The target was ribonuclease P protein component 1 from Candidatus Micrarchaeota, a subunit of the enzyme that trims precursor tRNAs.

Target sequence: MLHELIGLYAKVIDCKDGSQIGIEGRVINETKNLLYLRHDSKTRKVVKKISKFRFSHDGDSFVVDGVEINFRPYERTEKALKFYKRRKLNK

The starting binder was an antibody Fv: VH: EVQLVESGAEVKKPGASVKVSCKASGYTFTDSFIHWVRQAPGQRLEWMGWIKPESGHPKYSQKFQDRVTITRDTSASTAYMELSSLRSEDTAIYYCARYYIKILSRGGGGPYILYFYWGQGTLVTVSS VL: QSALTQPASVSGSPGQSITISCTGTSSDVFFENDVSWFQQHPGKAPKLMLYDVSKRPSGVSSRFSGSKSGNTASLTISGLQAEDEADYYCSSDGPGGNYVFGGGTKLTVL

Computed backbone of the complex, before any changes:
């Protein structure tokens, strides 16, 4: 989240569509409404706004409601940097 | 106040089926998961599966998938677990539990609260 | 099931600190997962003591703390009291939406 989501490992930990719960993989692409997760040579699309995600990188992780990342990638990079600075100060 | 009240104890013969109910109150039944976990006397907790009550979508442990069916009735705020082809080793306490992640942040990641509340358990005894 | 390994038992005297370990059998799975800890007294349902590795639910004493390093999570109980004598289970979500519990650890307060 603090940077582009591409390259982070993601796991759908909850979803309004129960069949999407447990989908996981590396984020390889992203649109305003979707994440593309690659796992074992398969790519799956997950709807952001109906899902909760755990993202992880290098042993760090965070949980986010997908509605909060329902932005185009370039918009989110700017907002994520501000959010990261807030979390560091509040931690 | 969150409560999960399970049905009463059952005594069954080998080969029969049992259906345990779990009535939820004090929260919105469709906002979370309901897990089913069993514990044989003196033994470890063993996860059987979960259901997402909003959709009715279940997930089963590989060990139990051929014999367990998990369902719910949203109008009754009740989840059910049915285990078929019972054997003596199925003698256990069967728990339901609410699993809900409440995300507190509005800015894309942050603190959350896990609610993981258990029913009182239902003893199922399988004997010839 | 066997994905999370705990010692069968631990013991300590009142006032001491004790630590219970929970080790994943696959670092890939454990690396991506949250860890929760439950306390279970005889004849009772489990109670959530920690989640997200180290977070305490409301009403849980600050004597209970948690950490994770590599594929091992730890529950530490400081200022051990008689009522802490119970079984303790770690748990985590697993691949494909599965859930898993550790084998449990019996804590004896001497």

The site lay across the target's strands, including Y9 to C15, K52 to S56 and S61 to D65, and extended to nearby G18, S19 and I21. Numbering runs sequentially along each chain and follows no antibody scheme. All structures and binding outcomes here were computed predictions, and none was measured. Each candidate was compared with the parent sequence, the best design up to that point.

## Candidate 1: CDR-H1 and CDR-H3

With heavy-chain F33N and G108N, the modelled interface deteriorated sharply. F33 had packed against target D14 and I21, while G108 only skimmed V64, E68 and F83. The candidate could not be placed reliably on the target. Losing an aromatic ring beside I21 was a plausible cause, but the edits were not separated.

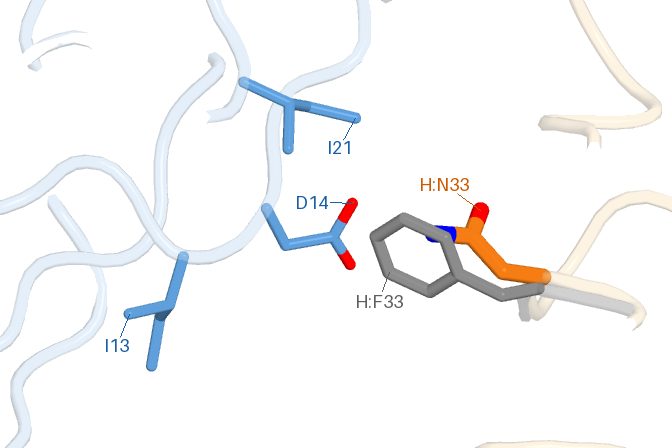
Heavy-chain F33N laid onto the earlier pose near target I13, D14 and I21, with the old side chain gray, the new one orange and target residues blue. These views use one predicted model apiece and draw its polar contacts as dashes; the text counts only contacts that most of the models share.

## Candidate 2: CDR-H2

Heavy-chain H57Y improved the modelled interface and entered the parent sequence. Both histidine and tyrosine rested against target G18 and S19. Such small residues leave the helix backbone exposed, and the larger tyrosine ring may have covered it more fully.

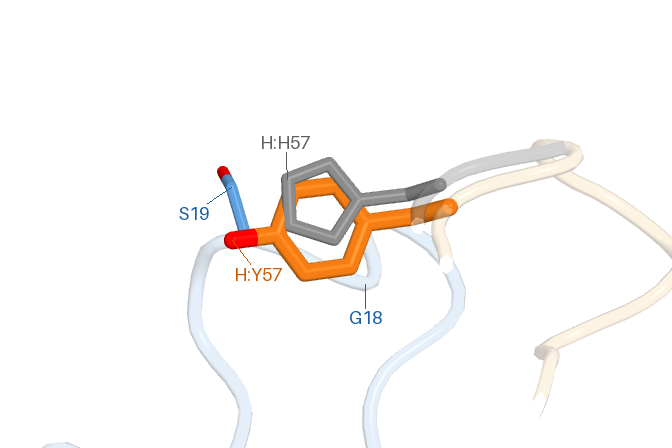
Heavy-chain H57Y beside target G18 and S19.

## Candidate 3: CDR-L1

Light-chain N33Y left the modelled interface about the same and was not kept. Asparagine had made a backbone hydrogen bond with target R54 and packed against S61. Tyrosine instead lay against target E24 and hydrogen-bonded to it, apparently exchanging one set of contacts for another of similar value.

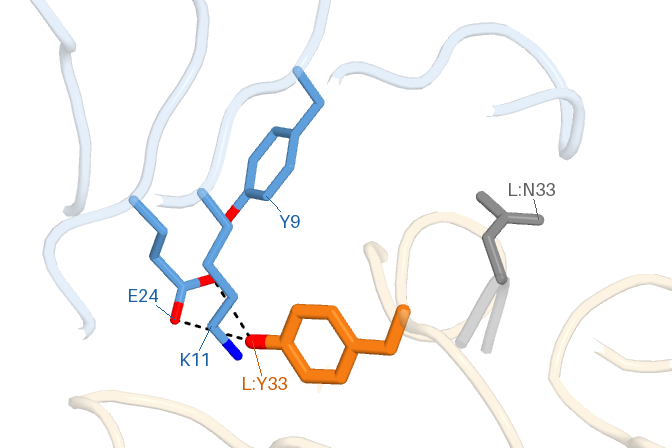
Light-chain N33Y near target Y9, K11 and E24, with the old binder laid onto the new pose.

## Candidate 4: CDR-H2 and CDR-L3

The modelled interface improved with heavy-chain S55D and light-chain P95S, and both were carried forward. Heavy-chain S55 had grazed target K16 and G18, whereas aspartate hydrogen-bonded to the G18 backbone, despite approaching the similarly charged D17. Light-chain position 95 remained marginal to target K11 and E24. The new bond offered an explanation, although removing proline could also have relaxed CDR-L3.

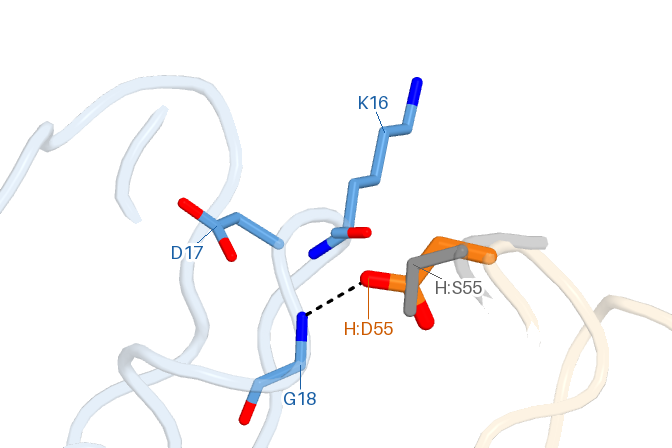
Heavy-chain S55D beside target K16, D17 and G18.

## Candidate 5: CDR-H3, CDR-L1 and CDR-L3

Combining heavy-chain I101Q with light-chain N33Q and D93W caused a large deterioration of the modelled interface, and no dependable pose emerged. Heavy-chain I101 had packed against target I13 and made a backbone hydrogen bond with K52. Light-chain D93 had formed salt bridges with target K11 and R54, while N33 scarcely reached R54. Removing a hydrophobic contact and a complementary charge together may have been too costly.

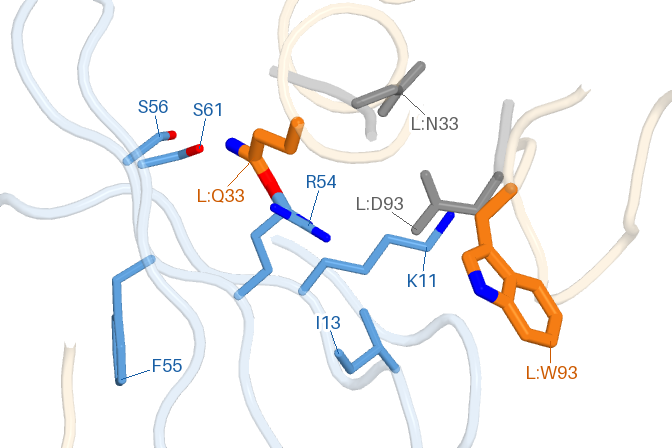
Light-chain N33Q and D93W with target K11, I13, R54, F55, S56 and S61.

## Candidate 6: CDR-L3

Light-chain G94Q made little difference to the modelled interface, so glycine stayed. Its backbone hydrogen bond with target K11 gave way to a glancing contact from glutamine, which suggested that this bond was dispensable.

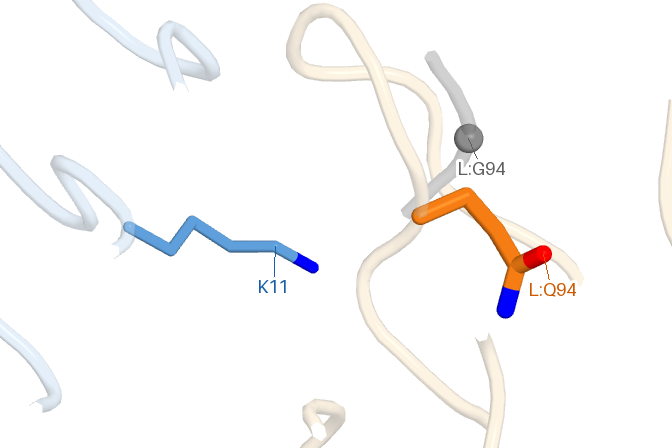
Light-chain G94Q beside target K11.

## Candidate 7: CDR-H3 and CDR-L1

Heavy-chain G108L with light-chain E32L and N33L improved the modelled interface, and all three joined the parent sequence. Heavy-chain L108 packed against target V64, which glycine had only brushed. Both original light-chain residues had been at the fringe of target R54; L33 now packed against it, while L32 had no consistent partner.

Leucine suits both valine and the hydrocarbon stretch of arginine, so added nonpolar contact probably helped, though no single edit could be credited. Light-chain F30 also gained packing against target E24, and light-chain D28 came near that same acid.

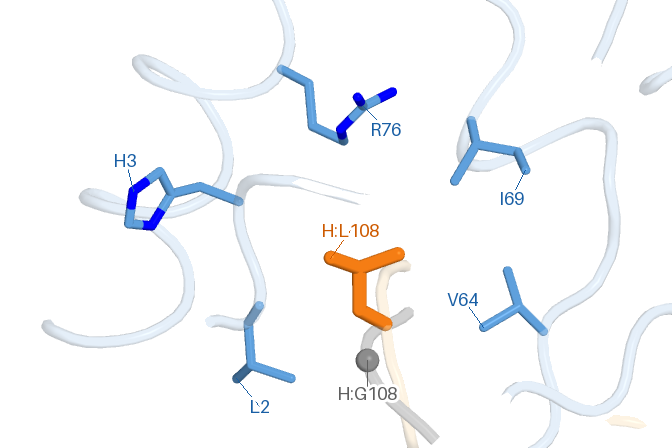
Heavy-chain G108L with target L2, H3, V64, I69 and R76.

## Candidate 8: CDR-H3 and CDR-L1

The modelled interface was essentially unchanged by heavy-chain Y100L and light-chain D28Y, and neither was retained. Heavy-chain position 100 stayed peripheral. Light-chain Y28 removed the like-charge pairing with target E24, packed against it and hydrogen-bonded to both K11 and E24. Those gains may have been offset, since light-chain F30 lost its packing with E24 and heavy-chain I101 its packing with target K52.

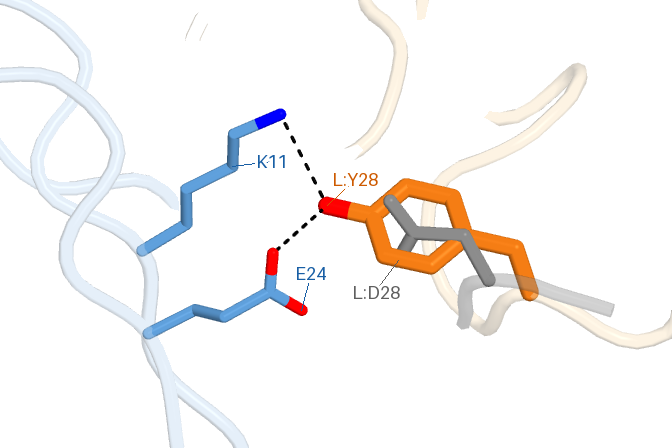
Light-chain D28Y beside target K11 and E24.

## Candidate 9: CDR-H1, CDR-L1 and CDR-L3

After heavy-chain F33Y with light-chain L33H and G96L, the modelled interface deteriorated, and the parent sequence stood. Heavy-chain Y33 kept the packing with target D14 and I21 and added a hydrogen bond to the I13 backbone. Light-chain H33 left target R54 for G59 and S61, hydrogen-bonding to the latter, while L96 made little contact. Lost packing, including that of light-chain F30 with target E24, may have outweighed the new bonds.

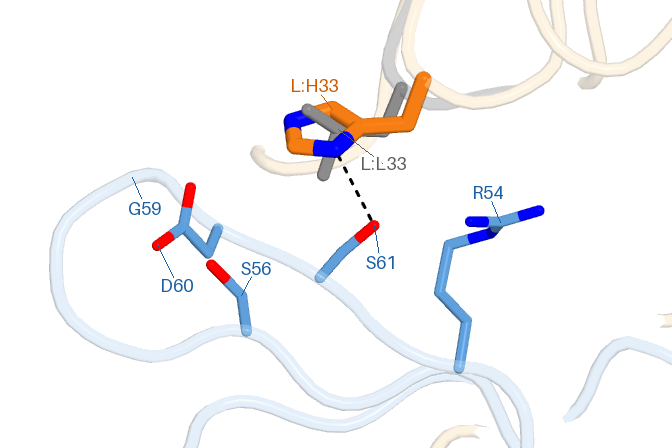
Light-chain L33H with target R54, S56, G59, D60 and S61.

## Candidate 10: CDR-H2 and CDR-H3

Heavy-chain Y57T and I101Q made the modelled interface deteriorate and were discarded. T57 still met target G18 but no longer covered S19. Q101 preserved the backbone hydrogen bond with target K52 but lost isoleucine's packing against I13 and K52. Both edits reduced side-chain packing, a likely cost, and light-chain V29 and F30 also lost contacts along target Y9 to K11.

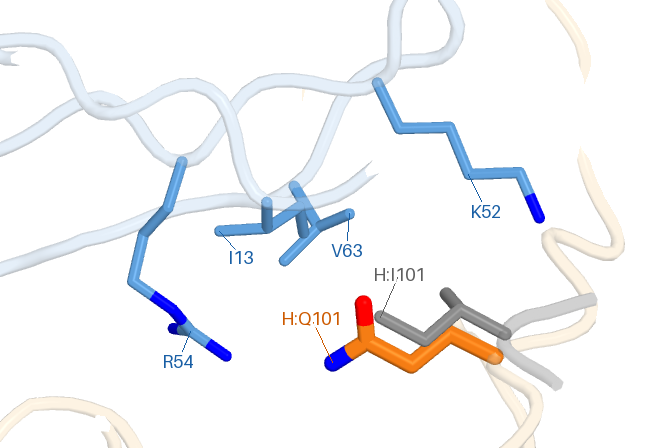
Heavy-chain I101Q with target I13, K52, R54 and V63.

## Candidate 11: CDR-H3, CDR-L1 and CDR-L3

A poorer modelled interface followed heavy-chain Y112E with light-chain D28L and G97L, so none was adopted. Heavy-chain Y112 had hydrogen-bonded to target R54 and packed against V63; glutamate merely grazed V63. Light-chain L28 lost steady contact, while L97 gained packing against target K11, I13 and I21. Heavy-chain I101 meanwhile lost its packing with target I13 and K52. The new leucine contacts apparently could not compensate for these CDR-H3 losses.

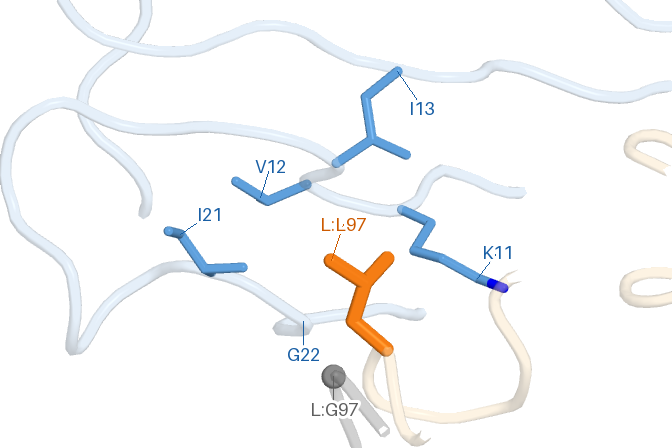
Light-chain G97L with target K11, V12, I13, I21 and G22.

## Candidate 12: CDR-L1

Light-chain F30T left the modelled interface much as it was, and phenylalanine was retained. The ring had spread across target Y9, A10, K11, E24, R54 and S56, whereas threonine packed only against Y9. Light-chain L33 gained contact with target G59, but the contacts did not really explain why so large a loss was tolerated.

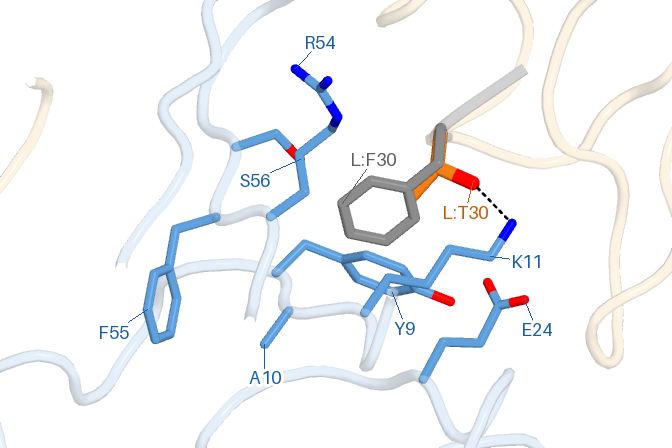
Light-chain F30T with target Y9, A10, K11, E24, R54, F55 and S56.

## Candidate 13: CDR-H1, CDR-H3 and CDR-L1

With heavy-chain F33I and I101E and light-chain F30I, the modelled interface deteriorated, leaving the parent sequence in place. Heavy-chain I33 held target I21 but lost D14. E101 kept the packing with target I13 and the backbone bond with K52, but stopped packing against that lysine. Light-chain I30 only skimmed target Y9 and E24. Since threonine had been tolerated there, the heavy-chain edits seemed the likelier causes.

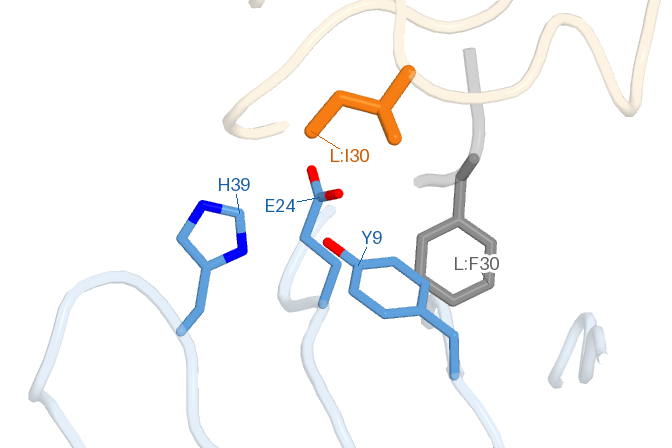
Light-chain F30I near target Y9, E24 and H39, with the old binder laid onto the new pose.

## Candidate 14: CDR-H3 and CDR-L3

The modelled interface deteriorated greatly with heavy-chain R106S and L108Y and light-chain D93N, which were rejected. Heavy-chain position 106 lost its faint contact with target E68, and Y108 packed against M1 instead of V64. Light-chain N93, replacing an aspartate by then only loosely engaged, made a backbone hydrogen bond with target K11 and packed against I21.

The whole pose shifted, breaking the salt bridge between heavy-chain K52 and target D14 and the packing of heavy-chain W50 against I21. Tyrosine's bulk or the lost aspartate charge could have prompted the move.

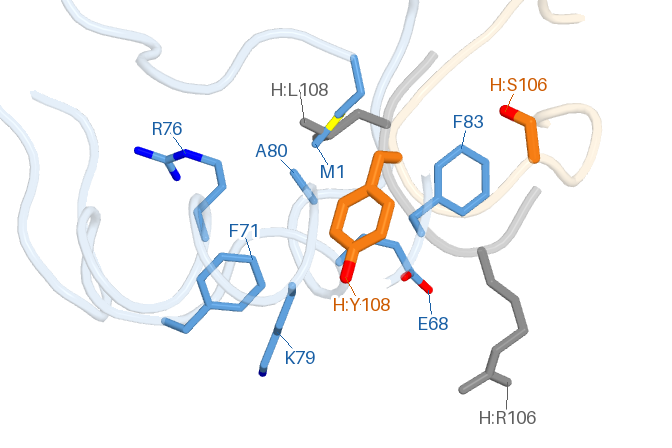
Heavy-chain L108Y and R106S with target M1, E68, F71, R76, K79, A80 and F83.

## Candidate 15: CDR-H3

Heavy-chain R106Y had no appreciable effect on the modelled interface and was not kept. Arginine had hardly reached target E68, and tyrosine found no stable partner, suggesting that this side chain contributed little.

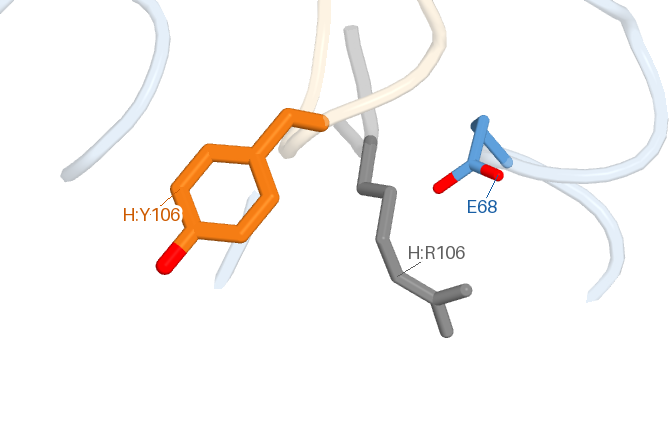
Heavy-chain R106Y near target E68.

## Candidate 16: CDR-H2, CDR-H3 and CDR-L1

Heavy-chain D55S and G110H with light-chain F30L brought a deterioration of the modelled interface and were dropped. Heavy-chain S55 lost the hydrogen bond to the target G18 backbone, while H110, like glycine, only brushed V63. Light-chain L30 still packed against target Y9, K11 and E24, but not A10, R54 or S56. The result was consistent with a useful role for heavy-chain D55, without isolating it.

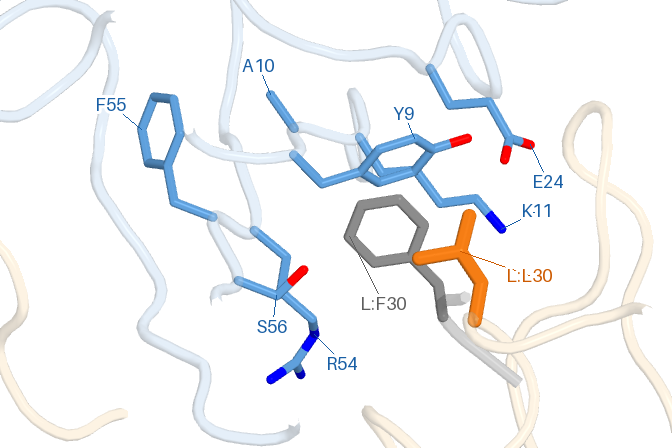
Light-chain F30L with target Y9, A10, K11, E24, R54, F55 and S56.

## What the predictions favored

Candidate 7 was the best design overall, with a confidently modelled interface greatly improved over the start. It carried heavy-chain S55D, H57Y and G108L and light-chain E32L, N33L and P95S.

Final sequence: VH: EVQLVESGAEVKKPGASVKVSCKASGYTFTDSFIHWVRQAPGQRLEWMGWIKPEDGYPKYSQKFQDRVTITRDTSASTAYMELSSLRSEDTAIYYCARYYIKILSRGLGGPYILYFYWGQGTLVTVSS VL: QSALTQPASVSGSPGQSITISCTGTSSDVFFLLDVSWFQQHPGKAPKLMLYDVSKRPSGVSSRFSGSKSGNTASLTISGLQAEDEADYYCSSDGSGGNYVFGGGTKLTVL

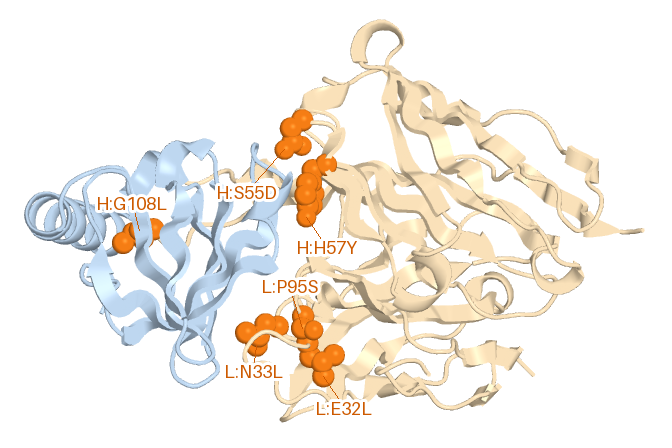
The final complex, with the target pale blue, the binder pale orange and side chains that differ from the start as orange spheres.

The predictions favored aromatic cover over target G18, S19 and I21, supplied by heavy-chain Y57, F33 and W50. Of the retained edits, only H57Y was tested alone. Nearby, the preferred design paired heavy-chain K52 with target D14 and heavy-chain D55 with the G18 backbone.

Across the strands, the predictions favored aliphatic side chains: heavy-chain I101 against target I13 and K52, I103 against K52 and V63 to D65, and L108 against V64. Target R54 was met by light-chain L33, a salt bridge from light-chain D52 and a hydrogen bond from heavy-chain Y112. Heavy-chain position 106 and light-chain positions 30 and 94 each tolerated a substitution.

The changes to avoid, all seen only in combinations, were replacing heavy-chain F33 or Y112, making heavy-chain position 101 polar, putting asparagine or tyrosine at heavy-chain position 108, and removing the acid at light-chain position 93. New hydrogen bonds generally brought no predicted gain when existing packing was lost with them.